Variants of a helical minibinder against a YCII-related domain-containing protein

A proline set within a helix was the most distinctive residue of the target site, which also included nonpolar and charged helical residues and a nearby loop. The target was a YCII-related domain-containing protein from leotiomyceta, and the binder was an 80-residue miniprotein that faced it with two helices.

Target sequence: MSSAATTPAPAAEKFEWLVVLPDNEGALERRVSVRPKHFEGLKTGLESGFWKMGGAFLSEPPNGDSPLKFQGSCMIALASSKEEVIEVLKKDIYAENDVWDFSKIQIYPFKCAFRKEV

Starting binder sequence: QSPPERRYRAFRQRFYGRLVRDVEEELANAIRRLIRLLAQAEAQGGPSPELGREIEATQRMIARLKADLVMMRGELAKEQ

Modelled complex:
Amino acid sequence: MSSAATTPAPAAEKFEWLVVLPDNEGALERRVSVRPKHFEGLKTGLESGFWKMGGAFLSEPPNGDSPLKFQGSCMIALASSKEEVIEVLKKDIYAENDVWDFSKIQIYPFKCAFRKEV
Amino acid sequence: QSPPERRYRAFRQRFYGRLVRDVEEELANAIRRLIRLLAQAEAQGGPSPELGREIEATQRMIARLKADLVMMRGELAKEQ
């Protein structure tokens, strides 16, 4: 008697998603205090190629010895859906510590024209 | 180590190395800011309440950045 077929399901097609995720009002100290844990949490997604670009955006360019004026995060993720991206973001330490304001998230499918390594 | 493990380790070294340098720059800027604020307070015969709060906030930022560097340098050392 043979067993049932064990063919794996086909992998879902992936696309790049541009994310702009502003911080909550008053989040600056929370952001800085958990930033090392945030970077640690990114390791798996960086290794797997889920995260294609990431950084913080500022209210102004760096200026002399003034503190960086963090306003939020910007990322490009490779995922099957925007819902998958949002799910990953909601598990981040910045989400758990109310750094990010998900009511202001902007997320778009992203057709990359060019990308240079730094 | 195997070739994929070498690429992964090299990536992590570059990643943590960049993060450490960024935080080191933030710390250097915070230290310079503290020096400037203290000089301002001395020049005006002591800090106003607003300047005093700024000095204290800068001191707290320096302490936090130093603690962050200890943790992040520990992560970088694991990758070298």
């Amino acid at each position: 008697m043979s067993s049932a077929a064990t063919t794996p399901a086909p992998a879902a097609e992936k696309f790049e998603w541009l994310v702009v995720l502003p911080d909550n009002e008053g989040a600056l100290e929370r952001r800085v205090s958990v930033r090392p844990k945030h970077f640690e949490g990114l390791k798996t997604g960086l290794e797997s190629g889920f995260w294609k670009m990431g950084g913080a955006f500022l209210s102004e360019p760096p200026n002399g010895d003034s503190p960086l004026k963090f306003q939020g995060s910007c990322m490009i993720a490779l995922a099957s859906s925007k819902e998958e991206v949002i799910e990953v973001l909601k598990k981040d330490i910045y989400a758990e510590n109310d750094v990010w304001d998900f009511s202001k998230i902007q997320i778009y499918p992203f057709k990359c024209a060019f990308r240079k390594e730094v | 180590q195997s070739p994929p493990e070498r690429r992964y380790r090299a990536f992590r070294q570059r990643f943590y190395g960049r993060l450490v340098r960024d935080v080191e720059e933030e710390l250097a800027n915070a230290i310079r800011r503290l020096i400037r604020l203290l000089a301002q307070a001395e020049a005006q015969g002591g800090p106003s309440p607003e300047l005093g709060r700024e000095i204290e906030a800068t001191q707290r930022m320096i302490a936090r950045l130093k603690a962050d560097l200890v943790m992040m340098r520990g992560e970088l050392a694991k990758e070298q």

All structures were predicted by computer and all outcomes were scored from the modelled interface, so nothing here was measured. Each mutant was made from the best design so far and compared with it.

1. Binder Arg64, which lay against target Val32 from the second helix, was changed to Ile. The mutant was a far better predicted binder and became the best design so far. Ile64 touched target Glu29, Val32 and Ser33, while binder Met61 reached target Leu28 and binder Arg12 gained a salt bridge to target Glu47. A compact, branched hydrocarbon probably covered the surface around the valine better than a long, charged side chain had.

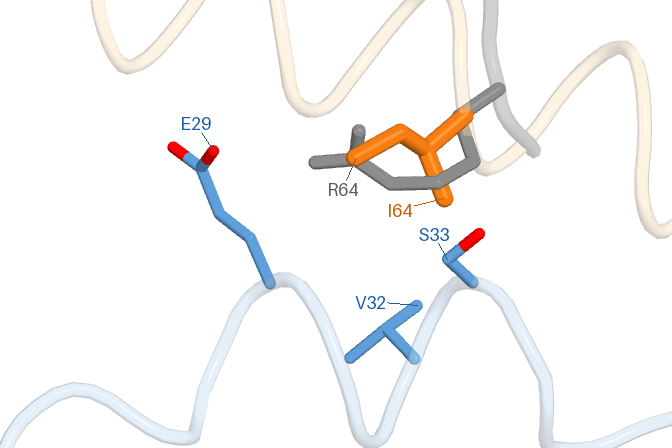
Binder Arg64 to Ile, with the old side chain in gray, the new one in orange, and target Glu29, Val32 and Ser33 in blue. Dashes in these pictures mark polar contacts in a single prediction; some don't hold up in repeat predictions, and the text doesn't count them.

2. Binder Ala57, on the second helix and only grazing target Glu29, was changed to Gly. The change was predicted to be tolerated but was not kept. Glycine made the same marginal contact, suggesting that the methyl group had added little.

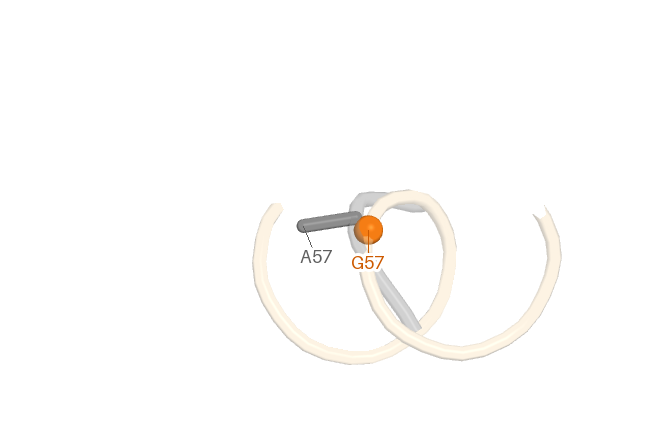
Binder Ala57 to Gly, with no target residue near enough to be drawn.

3. Binder Met72, which rested on target Pro36 and Phe39 from the second helix, was changed to Ala. The mutant performed about equally in silico and was set aside. Ala72 had no stable contact, but binder Phe15 now met target Leu42 and binder Leu19 met target Arg35. These gains on the first helix may have offset the loss.

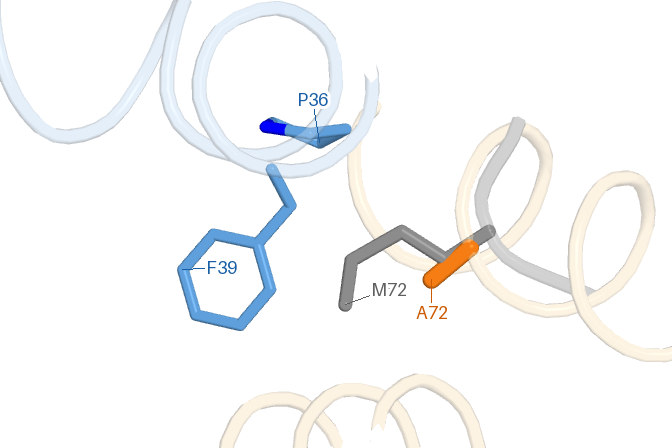
Binder Met72 to Ala, beside target Pro36 and Phe39.

4. Binder Arg32, a first-helix residue at the fringe of target loop residue Asp65, was changed to Gly. Predicted binding was about the same, and arginine stayed. Gly32 remained peripheral, and elsewhere binder Arg12 lost its contact with the similarly charged target Lys43. The long side chain at position 32 appeared dispensable.

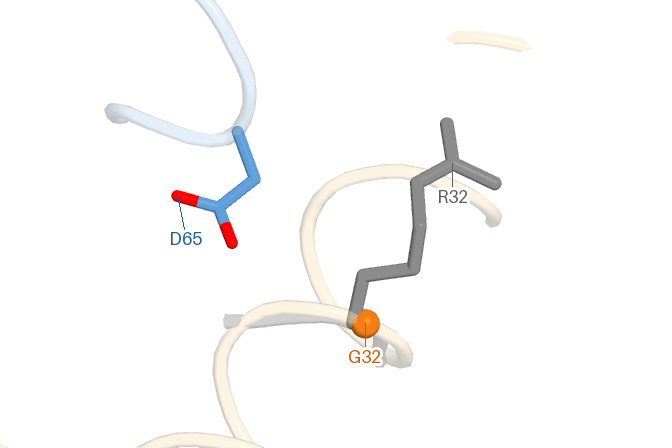
Binder Arg32 to Gly, near target Asp65.

5. Binder Glu75, on the second helix and close to the like charge of target Glu40, was changed to Arg. The mutant was comparable by the score and was not carried forward. Arg75 lay against that glutamate and formed a salt bridge with it, but binder Arg33 lost its hydrogen bond to the backbone of target Asp65. That loss may have cancelled the gain, or the charge pair may have been worth little in water.

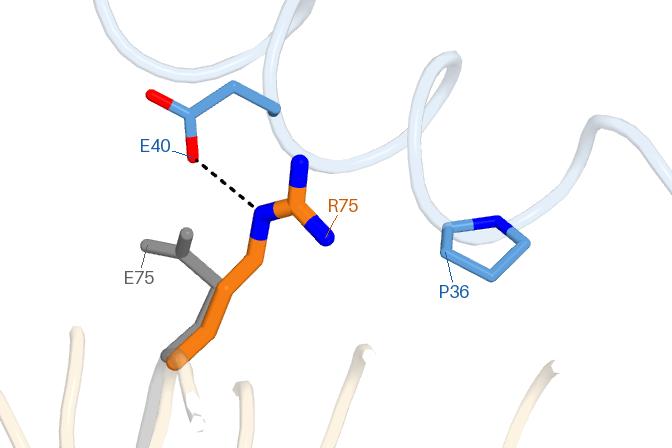
Binder Glu75 to Arg, with target Pro36 and Glu40.

6. Binder Arg33, on the first helix, was changed to Asp. The arginine had touched target Asp65 and Pro67 and hydrogen-bonded to the backbone of the former. The mutant was predicted to bind worse and was discarded. Asp33 only brushed target Asp65 and Ser66, and target Asp65 lost both its contact with binder Asn29 and its salt bridge with binder Arg36. New interactions with target Gly64 and Arg35 did not compensate. A short acidic side chain probably could not span the gap and repelled the loop's aspartate.

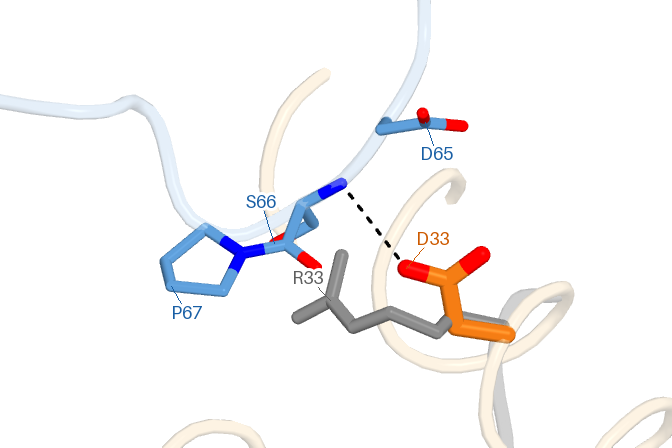
Binder Arg33 to Asp, facing target Asp65, Ser66 and Pro67.

7. Three binder changes were combined: Tyr8 to Met, Arg12 to Leu and Glu75 to Leu. On the first helix, Tyr8 had touched target Glu47, and Arg12 had paired with that glutamate while lying against the positive target Lys43. Glu75 had sat near target Glu40. The mutant outperformed the best design so far in silico and replaced it. Met8 contacted target Leu46 and Glu47, Leu12 target Lys43, and Leu75 target Glu40. Salt bridges joined binder Asp68 to target Arg35 and binder Lys78 to target Glu40, although binder Met61 left target Leu28. Exchanging like-charge pairings for nonpolar contact plausibly helped, but no single change could be credited.

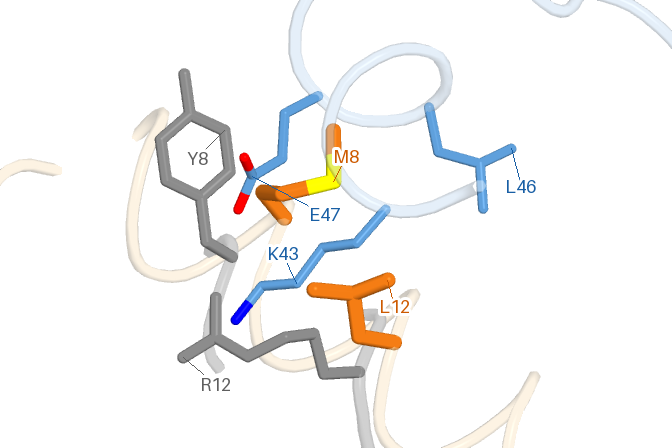
Binder Arg12 to Leu and Tyr8 to Met, with target Lys43, Leu46 and Glu47.

8. Binder Met8, in contact with target Leu46 and Glu47, was changed back to Tyr. The two designs were similar predicted binders, and methionine was retained. Tyrosine kept both contacts and hydrogen-bonded to the backbone of target Lys43. Since either residue served, the preceding gain probably came from one or both leucines.

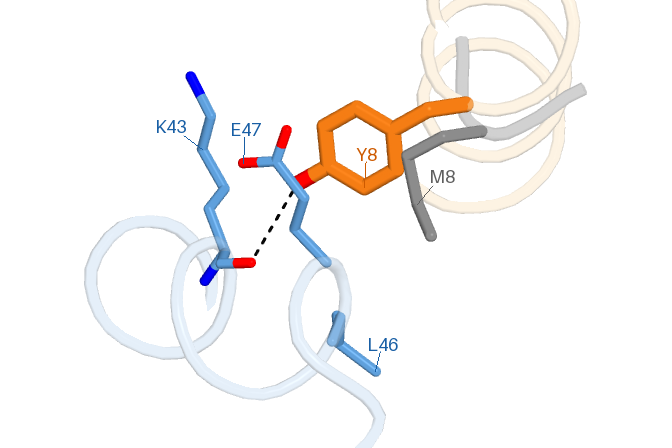
Binder Met8 to Tyr, alongside target Lys43, Leu46 and Glu47.

9. This mutant combined binder Leu19 to Phe on the first helix with Asp68 to Asn and Met71 to Glu on the second. Leu19 had touched target Phe39, Asp68 had met target Val32 and Pro36 while pairing with target Arg35, and Met71 had covered target Pro36 and Lys37. The set was predicted to be tolerated and was not adopted. Phe19 extended to target Arg35 and Pro36, and Asn68 hydrogen-bonded to target Arg35 and the backbone of target Val32. Glu71 formed a salt bridge with target Lys37 but approached the negative target Glu40. The changes were either individually neutral or mutually offsetting.

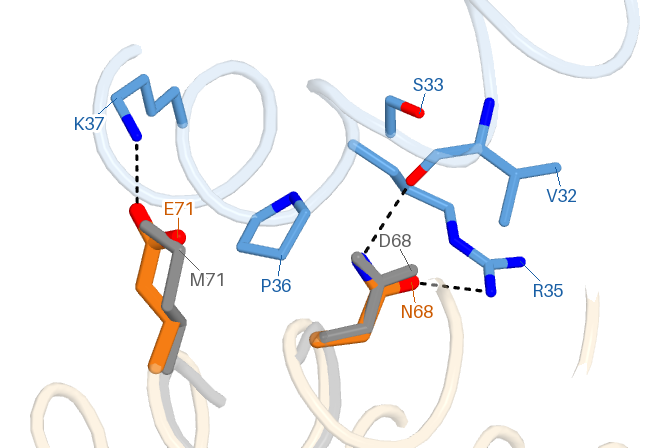
Binder Asp68 to Asn and Met71 to Glu, with target Val32, Ser33, Arg35, Pro36 and Lys37.

10. Binder Met71, lying over target Pro36 and Lys37, was changed to Glu alone. The mutant was about level by the score and was not kept. Glu71 preserved the proline contact and paired with the lysine, an attraction that perhaps only repaid the cost of drawing a charge partly out of water.

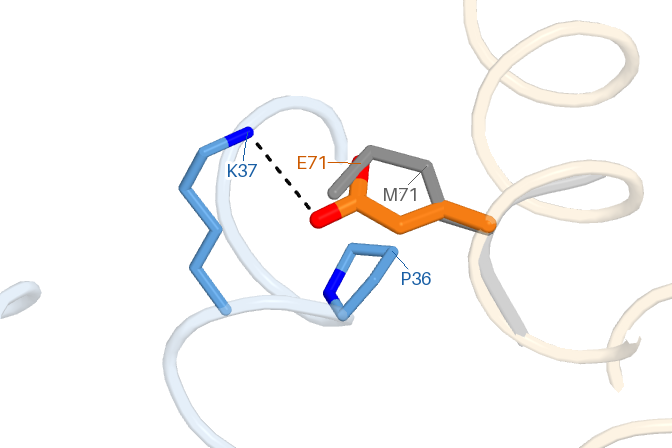
Binder Met71 to Glu, next to target Pro36 and Lys37.

11. Binder Arg32, scarcely in contact with target Asp65, was changed to Ala. Predicted binding was essentially unaltered, so the best design so far stood. Alanine was just as marginal, supporting the inference from glycine that this position contributed little.

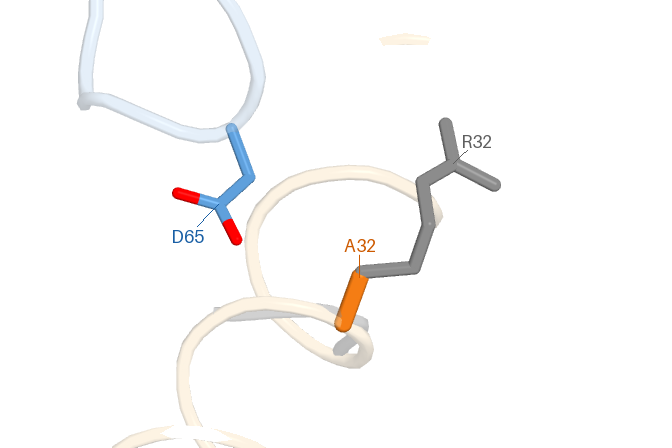
Binder Arg32 to Ala, near target Asp65.

12. Binder Asp68, which touched target Val32 and Pro36 and formed a salt bridge with target Arg35, was changed to Asn alone. The mutant was neither superior nor inferior by the score, and aspartate stayed. Asn68 kept the proline contact and hydrogen-bonded to the arginine and the valine backbone. Neutral hydrogen bonds could apparently stand in for the charge pair.

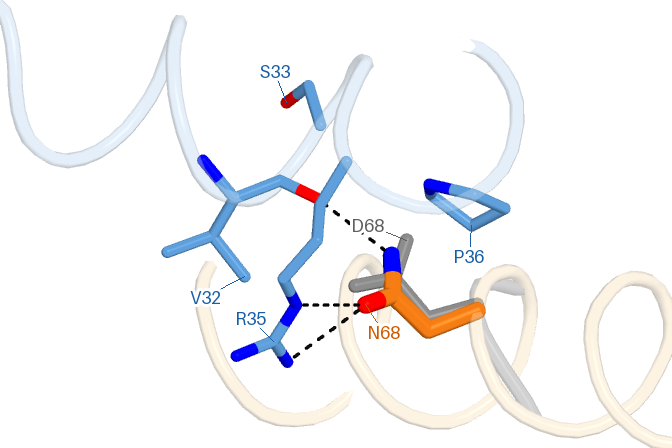
Binder Asp68 to Asn, with target Val32, Ser33, Arg35 and Pro36.

13. Binder Met72, still resting on target Pro36 and Phe39, was changed to Ala in the design that now carried Met8, Leu12 and Leu75. The change was predicted to be advantageous and was carried forward. Ala72 hardly reached the proline, but binder Phe15 gained target Leu42, and binder Tyr16 met target Glu40 and hydrogen-bonded to the backbone of target Phe39. Binder Asp68 lost its salt bridge. Removing bulk may have let the first helix settle against the target. Because the same change was neutral in mutant 3, the benefit seemed to depend on the changes made in mutant 7.

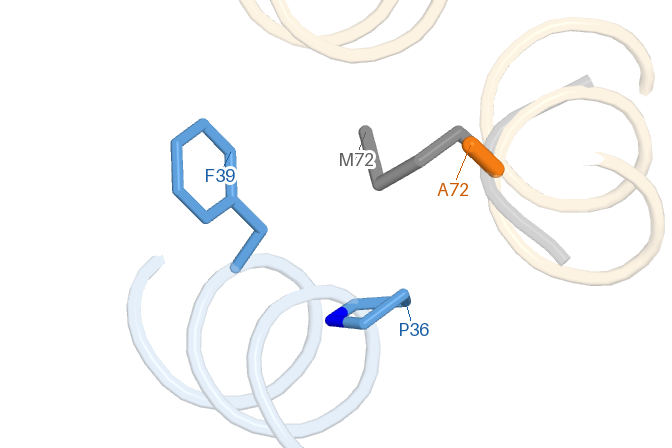
Binder Met72 to Ala, with target Pro36 and Phe39.

14. Binder Met71, by now spanning target Pro36, Lys37 and Glu40, was changed to Val. The mutant was predicted to bind about as well and was set aside. Valine touched only the proline, which suggested that the longer reach of methionine was not essential.

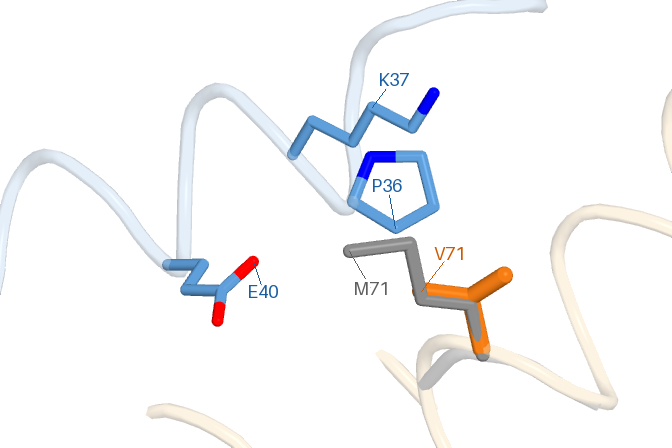
Binder Met71 to Val, beside target Pro36, Lys37 and Glu40.

15. Binder Met61, which met target Val32 from the second helix, was changed to Asn. The change was neutral in silico and was not retained. Asn61 merely skimmed target Pro67, and binder Leu65 also lost contact with target Val32. Binder Ile64 may have covered that valine adequately without them.

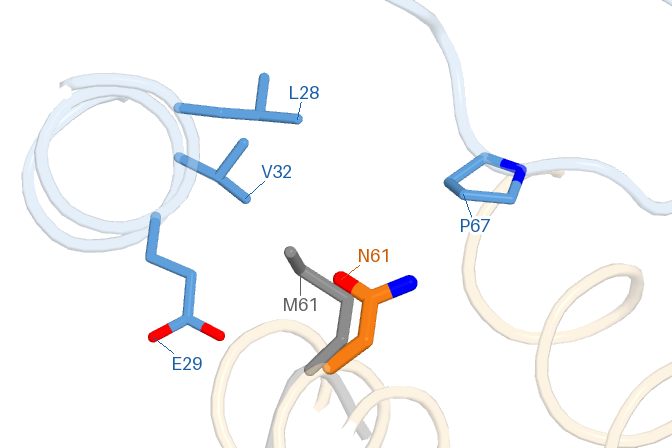
Binder Met61 to Asn, with target Leu28, Glu29, Val32 and Pro67.

16. Three changes were made along the binder's second helix: Asp68 to Phe, Ala72 to Phe and Leu75 to Tyr. Each old residue had touched target Pro36, the alanine only faintly, and Leu75 had also met target Glu40. The mutant was a far poorer predicted binder and was discarded. It could not be placed reliably on the target, so no contacts were available to explain the result. Several aromatic rings may have overcrowded the surface around the proline, though none could be blamed individually.

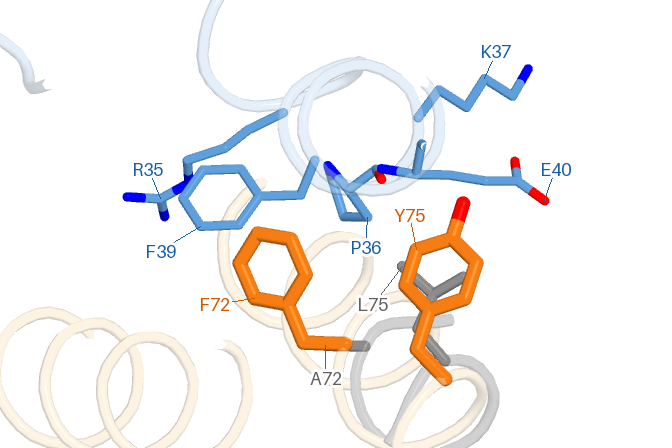
Binder Leu75 to Tyr and Ala72 to Phe, overlaid on the earlier design's pose, with target Arg35, Pro36, Lys37, Phe39 and Glu40.

17. Binder Glu79, which formed a salt bridge with target Lys43 from the end of the second helix, was changed to Tyr. The change was predicted to be tolerated, and glutamate remained. Tyr79 made only glancing contact with the lysine, while binder Met61 regained target Leu28. This terminal charge pair seemed to matter little.

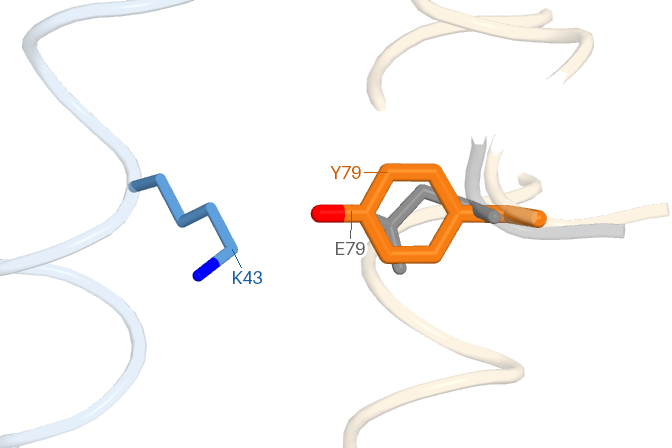
Binder Glu79 to Tyr, near target Lys43.

18. Binder Leu75, lying against target Pro36 and Glu40, was changed to Phe. The mutant roughly matched the best design so far by the score and was not adopted. Phe75 kept both contacts, but binder Tyr16 lost its hydrogen bond to the target backbone and binder Met71 left target Glu40. A lone aromatic ring apparently fitted here without adding anything.

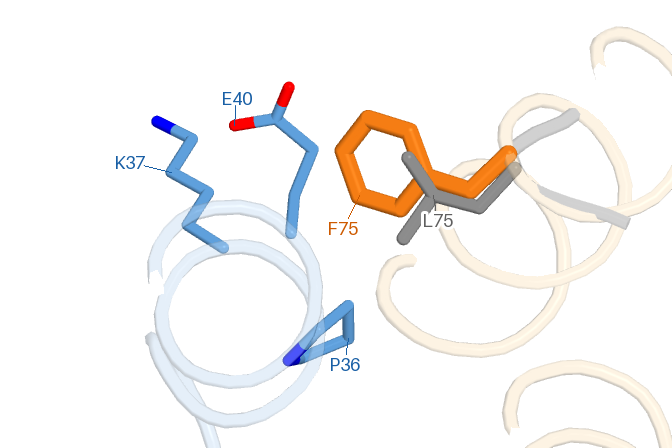
Binder Leu75 to Phe, with target Pro36, Lys37 and Glu40.

19. Binder Tyr16 to Phe was combined with Asp68 to Asn and Met71 to Glu. Tyr16 had touched target Phe39 and Glu40 and bonded to the former's backbone, Asp68 had touched target Pro36, and Met71 had spanned target Pro36, Lys37 and Glu40. The mutant was a comparable predicted binder and was not kept. Phe16 retained the ring contacts without the hydrogen bond. Asn68 bonded to the backbone of target Val32, Glu71 paired with target Lys37, and both stayed on the proline. The tyrosine hydroxyl was thus either unimportant or compensated for.

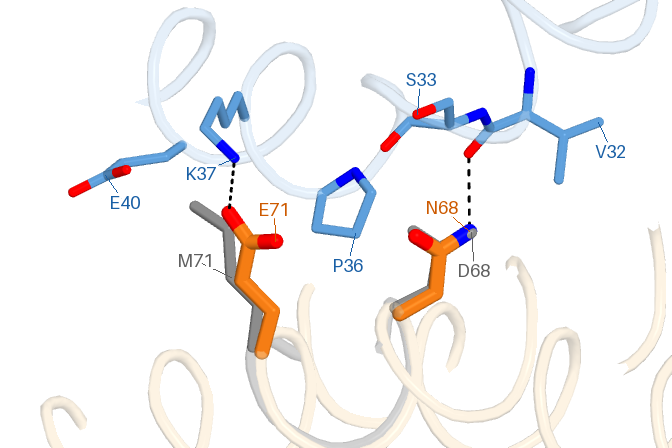
Binder Met71 to Glu and Asp68 to Asn, with target Val32, Ser33, Pro36, Lys37 and Glu40.

The best design overall was mutant 13, which differed from the start by Tyr8 to Met, Arg12 to Leu, Arg64 to Ile, Met72 to Ala and Glu75 to Leu. It was a far better predicted binder than the starting design, and its interface was modelled with confidence.

Final binder sequence: QSPPERRMRAFLQRFYGRLVRDVEEELANAIRRLIRLLAQAEAQGGPSPELGREIEATQRMIAILKADLVMARGLLAKEQ

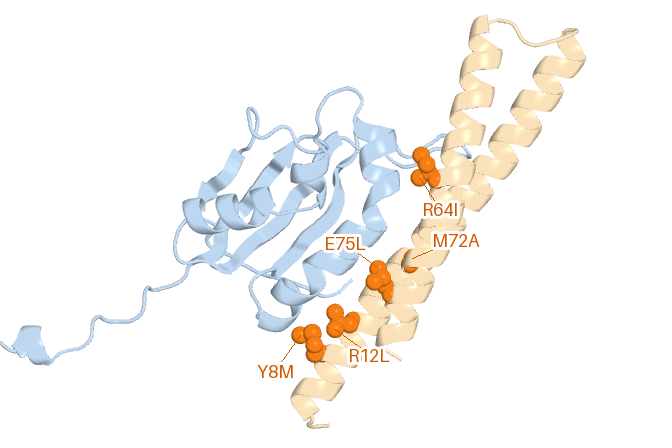
The whole final complex, with the target in pale blue, the binder in pale orange, and side chains that differ from the start as orange spheres.

The predictions favored nonpolar coverage of the target's helical face. The clearest preference was for a branched hydrophobic residue at binder position 64, over target Val32. Binder Phe11, Phe15, Tyr16 and Leu19 together covered target Phe39, Leu42 and Leu46, although none was varied alone. Leucines at binder positions 12 and 75, opposite target Lys43 and Glu40, were jointly favored over like charges, and in that setting a small residue was preferred at position 72. At the target loop, the predictions favored arginine over aspartate at binder position 33, reaching target Asp65 and Pro67.

Binder positions 8, 32, 57, 61, 71 and 79 accepted the alternatives tried, as position 68 accepted asparagine, and new salt bridges from positions 71 or 75 brought no predicted gain. The features to avoid, by these predictions, were an acidic residue facing target Asp65 and a cluster of bulky aromatic side chains around target Pro36.